User: What is the target?

Expert: It is an anti-sigma regulatory factor, a Ser/Thr protein kinase from Pseudonocardia, or possibly one domain of it.

User: The target sequence is: MTATTGYYRIRFAADPVQLIFFRAGLNAWLRGLRWPESERVDAVLAVSEACTNSVQHAYPTGEPGDVDVTGRLVVDETARRIIVTVRDEGRWRTRASGHGYGLTTVRECMAEVRIRHDAAGTVVTMTSRPVPLLDAPDGGEGLSTTADSTQASPARQDL

The starting minibinder is: MTREEKRRLIEEALTETAEEFIRAGIMDRARFKEEFGEAIEELLDLSEEELREVIARMRARRRAQ

Here is the predicted structure of the unmutated complex.
């Protein structure tokens, strides 16, 4: 797992119990970004549904592959958004039966959803609805904290 | 096993995630129980066998790193 301000990545085995750990981590990341509560709930729901589909449908029973989740904060002059990508390396064909893929819920919770299927697996890319910038009139937050504290060596996390 | 023993195992498994977030400045250490309390309660509903399998799988994957 790698996490910094504005970037989050976790790779976990496609196991239903791992979704519990993943949800807790995603919530913590978004709370650290001071994401508005209703938007945080929607984003966690959407990303969790995408991860659930990978866990349930991407791999043969008994040999779970990985689910790789990457989140990025994108800031422009008017708003903040997150872009979250969920990737598995499974064979999409086991899901070609036309089951309900949780796209309806994801599309209700996110501003944009794109899905790519190929021989290497499935990538779901989700873009949140915009939320306000944090430079609002903080009421004297005066938070000149130790931004210089060494996150130190993000170290060689090659993986 | 007892519910207390289960809780201890679960909390140990979550500790590394929490330390990563604390080191990254995303989470305050004092908020660990608030951030992970729901996850702990969900995991307590697993059978002892299921919980041990999940924890073993997590640890094996870490060693492969």
């Amino acid at each position: 797992m790698t996490a910094t301000t504005g970037y989050y990545r976790i790779r976990f085995a496609a196991d239903p119990v791992q979704l519990i750990f993943f949800r807790a981590g995603l919530n913590a990341w978004l709370r650290g970004l001071r994401w508005p509560e209703s938007e945080r709930v929607d984003a966690v729901l959407a990303v969790s549904e995408a991860c659930t589909n990978s866990v349930q449908h991407a791999y043969p029973t008994g040999e779970p592959g990985d689910v790789d989740v990457t989140g990025r904060l994108v800031v422009d002059e008017t708003a903040r958004r997150i872009i979250v990508t969920v990737r598995d390396e499974g064979r999409w064909r086991t899901r070609a039966s036309g089951h309900g893929y949780g796209l309806t819920t994801v599309r209700e919770c996110m501003a944009e959803v794109r899905i790519r299927h190929d021989a290497a697996g499935t990538v779901v890319t989700m873009t949140s609805r915009p939320v306000p910038l944090l430079d609002a009139p903080d009421g004297g937050e005066g938070l000149s904290t130790t931004a210089d504290s060494t996150q130190a060596s993000p170290a060689r996390q090659d993986l | 096993m007892t519910r207390e023993e289960k809780r201890r195992l679960i909390e140990e498994a979550l500790t590394e995630t929490a330390e990563e977030f604390i080191r990254a400045g995303i989470m305050d250490r004092a908020r660990f129980k608030e951030e992970f309390g729901e996850a702990i309660e969900e995991l307590l509903d697993l059978s002892e066998e299921e919980l041990r399998e999940v924890i073993a799988r997590m640890r094996a994957r870490r060693r492969a790193q």

Which site are we looking at?

Expert: A helical stretch of the target from V17 to G32, with neighboring strands and loops. All structures and outcomes here are inferred from computer predictions, not measured. Each candidate changes the binder and is compared with the parent, the best design so far. The starting binder has no reliable placement on the target.

User: What does V54->L do, in the binder's third helix?

Expert: V54 has no dependable contacts, and the candidate scores about level with the parent. Leucine leaves the placement uncertain too, so the change is dropped.

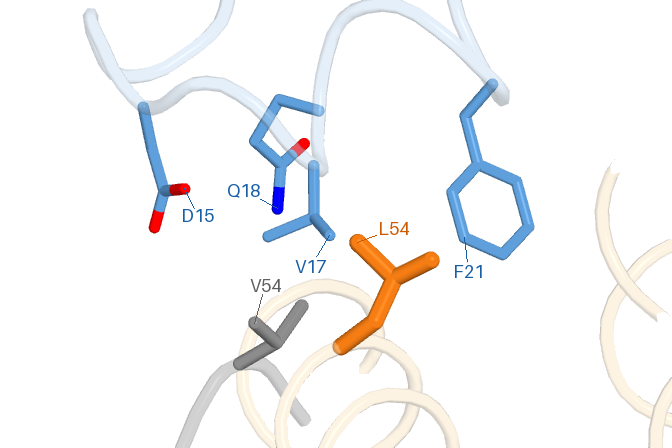
V54->L near target D15, V17, Q18 and F21, with the old side chain gray, the new orange and target residues blue. Only one of the repeated predictions is pictured each time, with dashes for its possible hydrogen bonds; the description keeps to bonds found in a majority of the models.

User: And F21->E, in the first helix?

Expert: The binder's F21 has no established partner, and the candidate scores below the parent. It remains unsettled, so contacts cannot explain the drop.

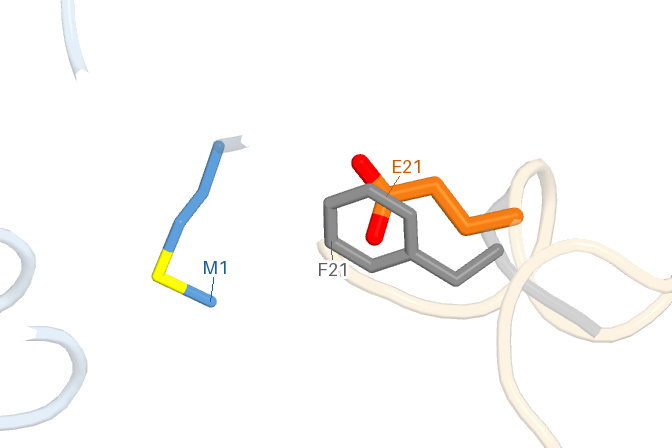
F21->E near target M1, with the old binder laid onto the new pose.

User: What about L43->P, in the second helix?

Expert: L43 has no trustworthy contacts either. The score stays about the same. Proline lies against target V17 and F21, but with no overall gain it is not kept.

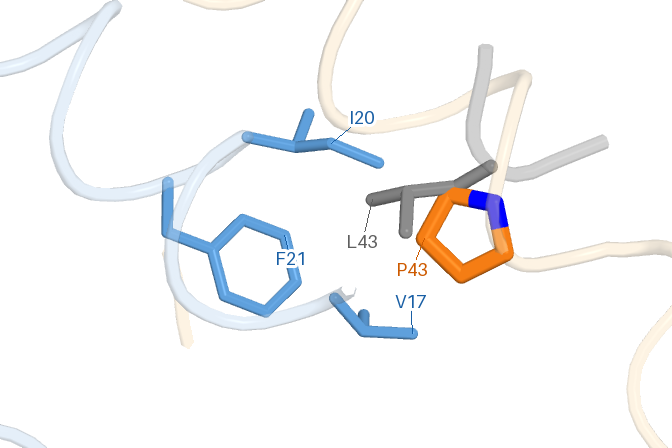
L43->P with target V17, I20 and F21.

User: How does V54->G fare?

Expert: From the same unplaced valine, the modelled interface improves greatly, and this becomes the parent. The binder now settles, with G54 grazing target D15, V17 and Q18. Removing the side chain probably lets the helix approach closely.

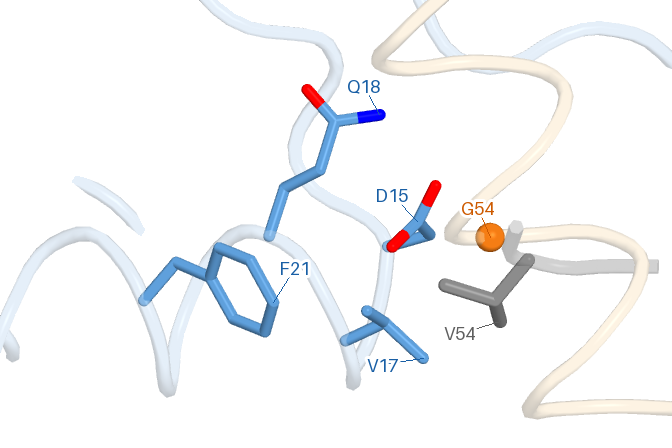
V54->G with target D15, V17, Q18 and F21.

User: Then G54->R?

Expert: Replacing the glycine that skims those residues is predicted to make binding far worse. The placement becomes unreliable again. Arginine could in principle pair with target D15, but there seems to be too little room.

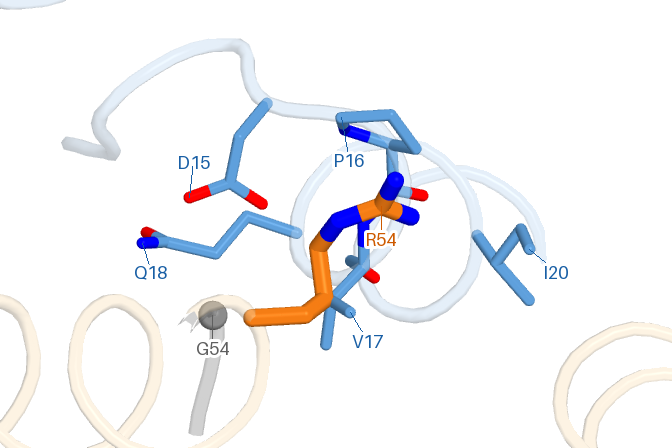
G54->R near target D15, P16, V17, Q18 and I20, with the variant laid onto the earlier pose.

User: What happens with F21->S?

Expert: The binder's F21 now rests against target M1, A3, Y8 and G25, yet the candidate scores much like the parent. Serine only brushes target A3, and some packing elsewhere goes, while binder G54 gains a backbone hydrogen bond to target Q18. The ring appears dispensable here, though the parent retains it.

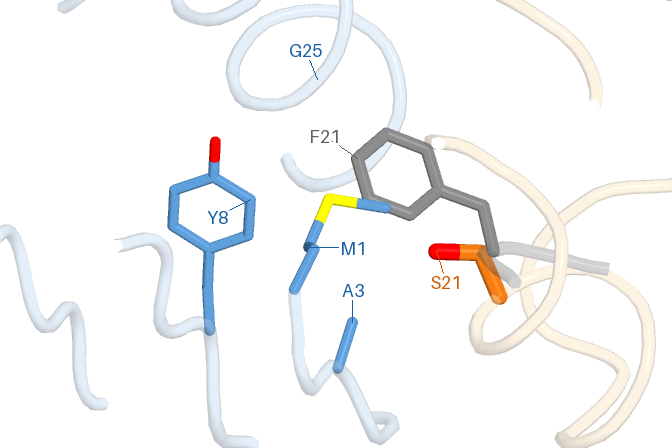
F21->S with target M1, A3, Y8 and G25.

User: And F36->I, in the second helix?

Expert: F36 leans on target A24, and the modelled interface deteriorates with the swap. Isoleucine makes no lasting contact, probably because it is too short to reach such a small partner.

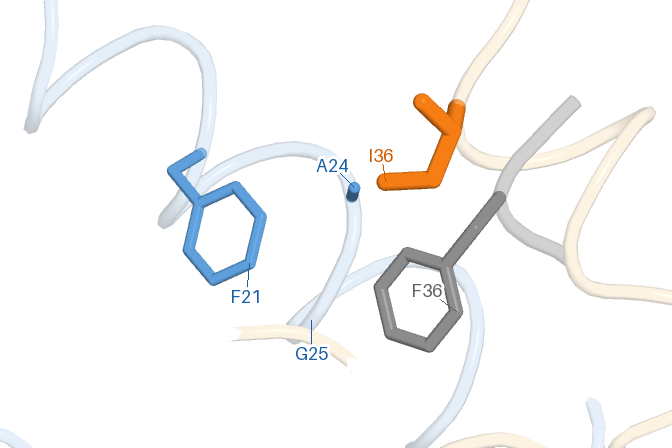
F36->I with target F21, A24 and G25.

User: What about G54->Y?

Expert: Glycine sits lightly by target D15, V17 and Q18, and its replacement scores far below the parent. Tyrosine packs against D15 and V17 and makes a backbone hydrogen bond to Q18. However, binder L43 loses target V17, and binder R57 loses target A13 and P64. The ring may wedge the surfaces apart.

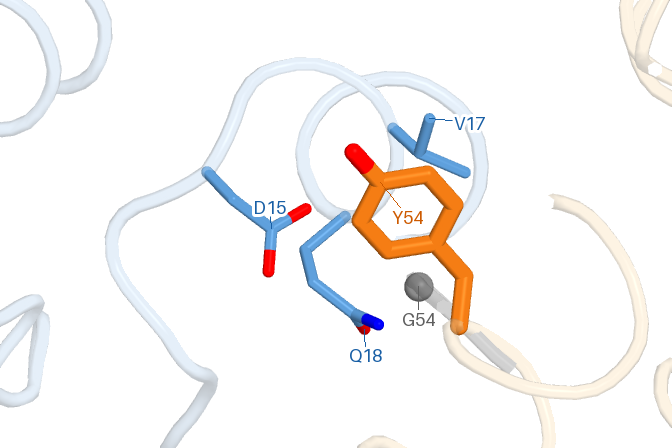
G54->Y with target D15, V17 and Q18.

User: How about A39->D?

Expert: A39, in the second helix, just reaches target I20 and A24. Predicted binding is essentially unchanged. Aspartate rests on A24, and contacts elsewhere are both gained and lost, perhaps cancelling out. Alanine stays.

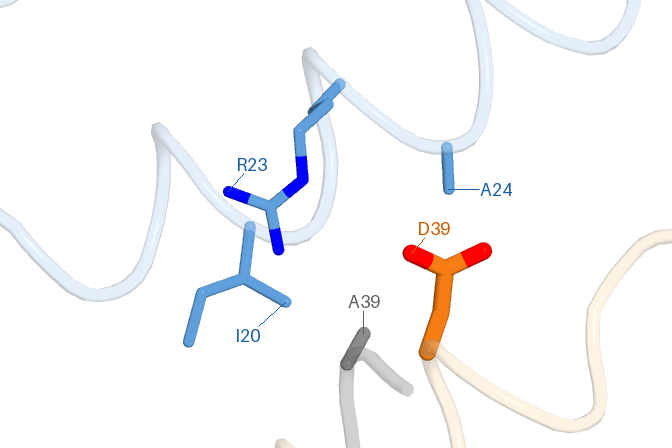
A39->D with target I20, R23 and A24.

User: And L43->V?

Expert: L43 covers target V17, I20 and F21, and the candidate scores on a par with the parent. Valine keeps all those partners, with a little extra packing nearby, so a smaller hydrophobic residue seems sufficient. It is not adopted.

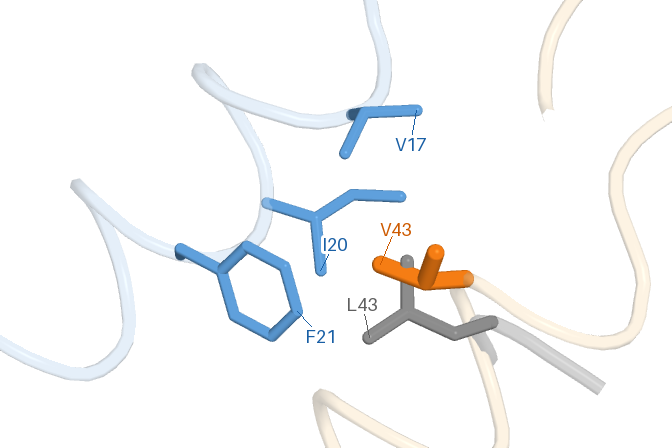
L43->V with target V17, I20 and F21.

User: What does R23->A do?

Expert: The binder's R23, in the first helix, has no persistent partner on the target, and the score holds steady. Alanine has none either, which likely explains the indifference, although binder R57 slips off target A13. The parent stands.

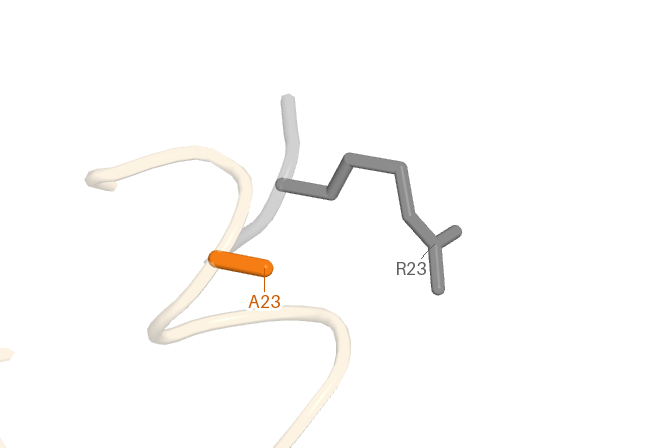
R23->A, with no target residue close enough to draw.

User: And L14->F, in the same helix?

Expert: L14 sits against target F21. The modelled interface neither improves nor deteriorates appreciably. Phenylalanine meets the same ring, suggesting either hydrophobic side chain serves, and leucine stays.

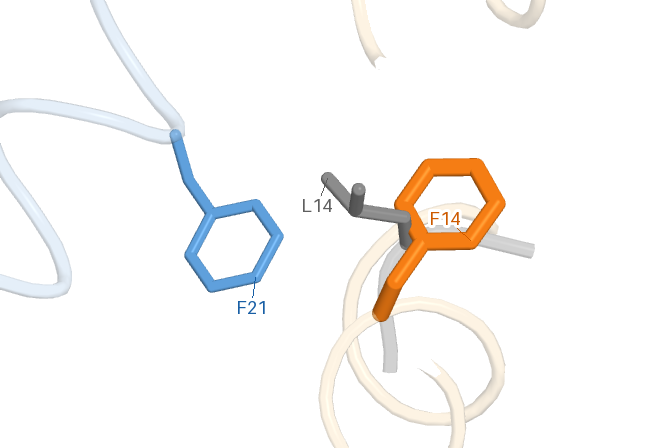
L14->F with target F21.

User: What about E42->P?

Expert: E42, in the second helix, packs against target I20 and forms a salt bridge with target R23. The candidate is predicted to bind far worse, and has no dependable placement. Proline removes the charge and may also distort the helix, and this change cannot separate the two effects.

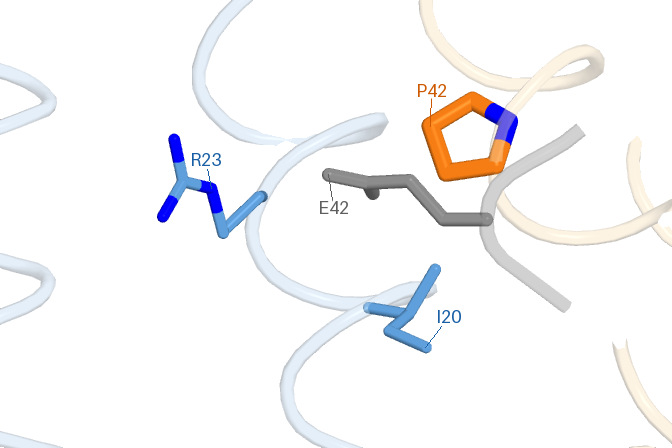
E42->P with target I20 and R23.

User: How does F32->K fare?

Expert: F32, also in the second helix, has no stable contact with the target. The candidate scores far above the parent and takes its place. Lysine has no stable contact either, but binder F21 now reaches target A28, binder E35 hydrogen-bonds to that residue's backbone, and the G54 backbone bonds to target Q18. Binder L43 loses target V17, and binder M58 loses target Q18. The benefit looks indirect, perhaps from repacking within the binder.

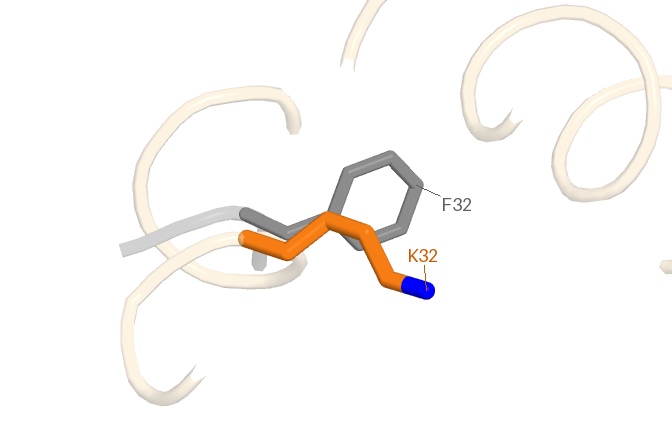
F32->K, with no target residue near enough to show.

User: Then R57->G, in the third helix?

Expert: R57 lies on target A13 and forms a salt bridge with target D15. With this change the modelled interface deteriorates. Glycine holds neither partner, so the lost charge pair and packing probably matter, and the helix may loosen too.

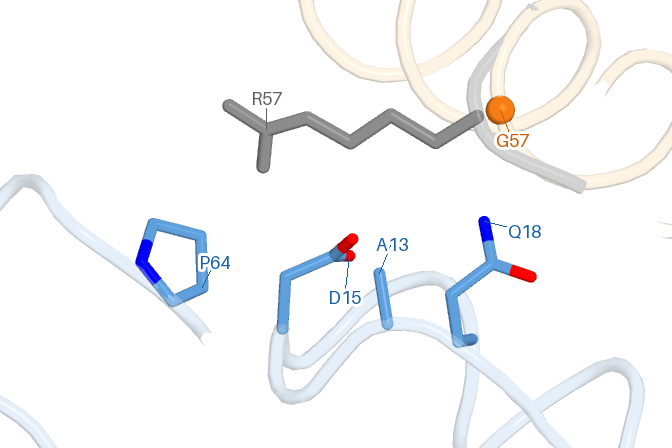
R57->G with target A13, D15, Q18 and P64.

User: What happens with E35->Y?

Expert: E35 packs against target A28 and R31, hydrogen-bonding to the backbone of A28 and forming a salt bridge with R31. The candidate falls far below the parent. Tyrosine touches target N27, A28 and R31 but makes neither polar link. The binder shifts, and its first helix loses contacts with target M1, A3 and Y8. The carboxylate likely anchors the arrangement.

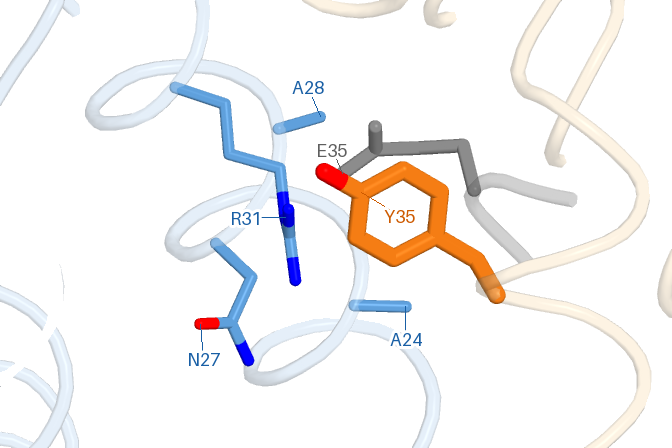
E35->Y with target A24, N27, A28 and R31.

User: And I55->L, in the third helix?

Expert: I55 only skims target F21, and predicted binding stays about the same. Leucine meets target V17 as the binder shifts, trading contacts at target M1 and A3 for others at F21, Y8 and G25. The exchange seems even, and isoleucine stays.

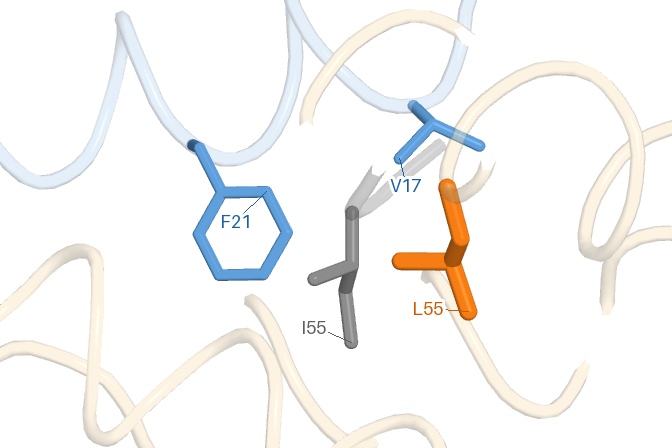
I55->L with target V17 and F21.

User: What about A13->Y, in the first helix?

Expert: The binder's A13 makes only slight contact with target F21. The candidate is predicted to bind far worse. Tyrosine packs against that ring, but the binder moves, giving up contacts at target M1 and A3 while gaining others. Crowding is plausible, though I55->L causes similar losses harmlessly, so the contacts do not fully explain the drop.

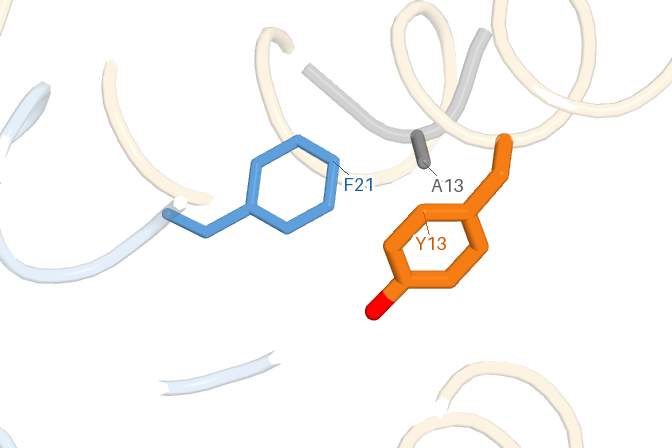
A13->Y with target F21.

User: Which design is best overall?

Expert: The one carrying V54->G + F32->K. It scores far above the start and has a confidently modelled interface.

Its sequence is: MTREEKRRLIEEALTETAEEFIRAGIMDRARKKEEFGEAIEELLDLSEEELREGIARMRARRRAQ

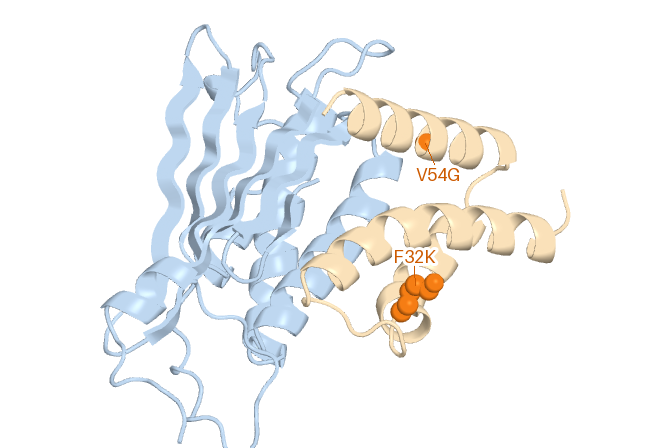
The final complex, with the target pale blue, the binder pale orange and side chains that differ from the start as orange spheres.

User: So what does this target want from a binder?

Expert: The predictions favor glycine at binder position 54, close to target Q18, and lysine over phenylalanine at 32, outside the direct contacts. They also favor complementary charges: binder E35 with target R31, binder E42 with target R23, and binder R57 with target D15. Binder R61 pairs with target D66 as well, but is untested.

Hydrophobic packing fills the space between. Binder F36 reaches target A24 where isoleucine does not. Binder L14, L43 and M58 surround target F21, with phenylalanine tolerated at 14 and valine at 43. Binder F21 and I26 cover the area around target A3, although serine at 21 costs little in the glycine-bearing parent.

The predictions argue against bulk at binder positions 54 and 13, proline at 42, and giving up the charges at 35 and 57. A larger side chain that adds contacts of its own can still make the modelled interface worse.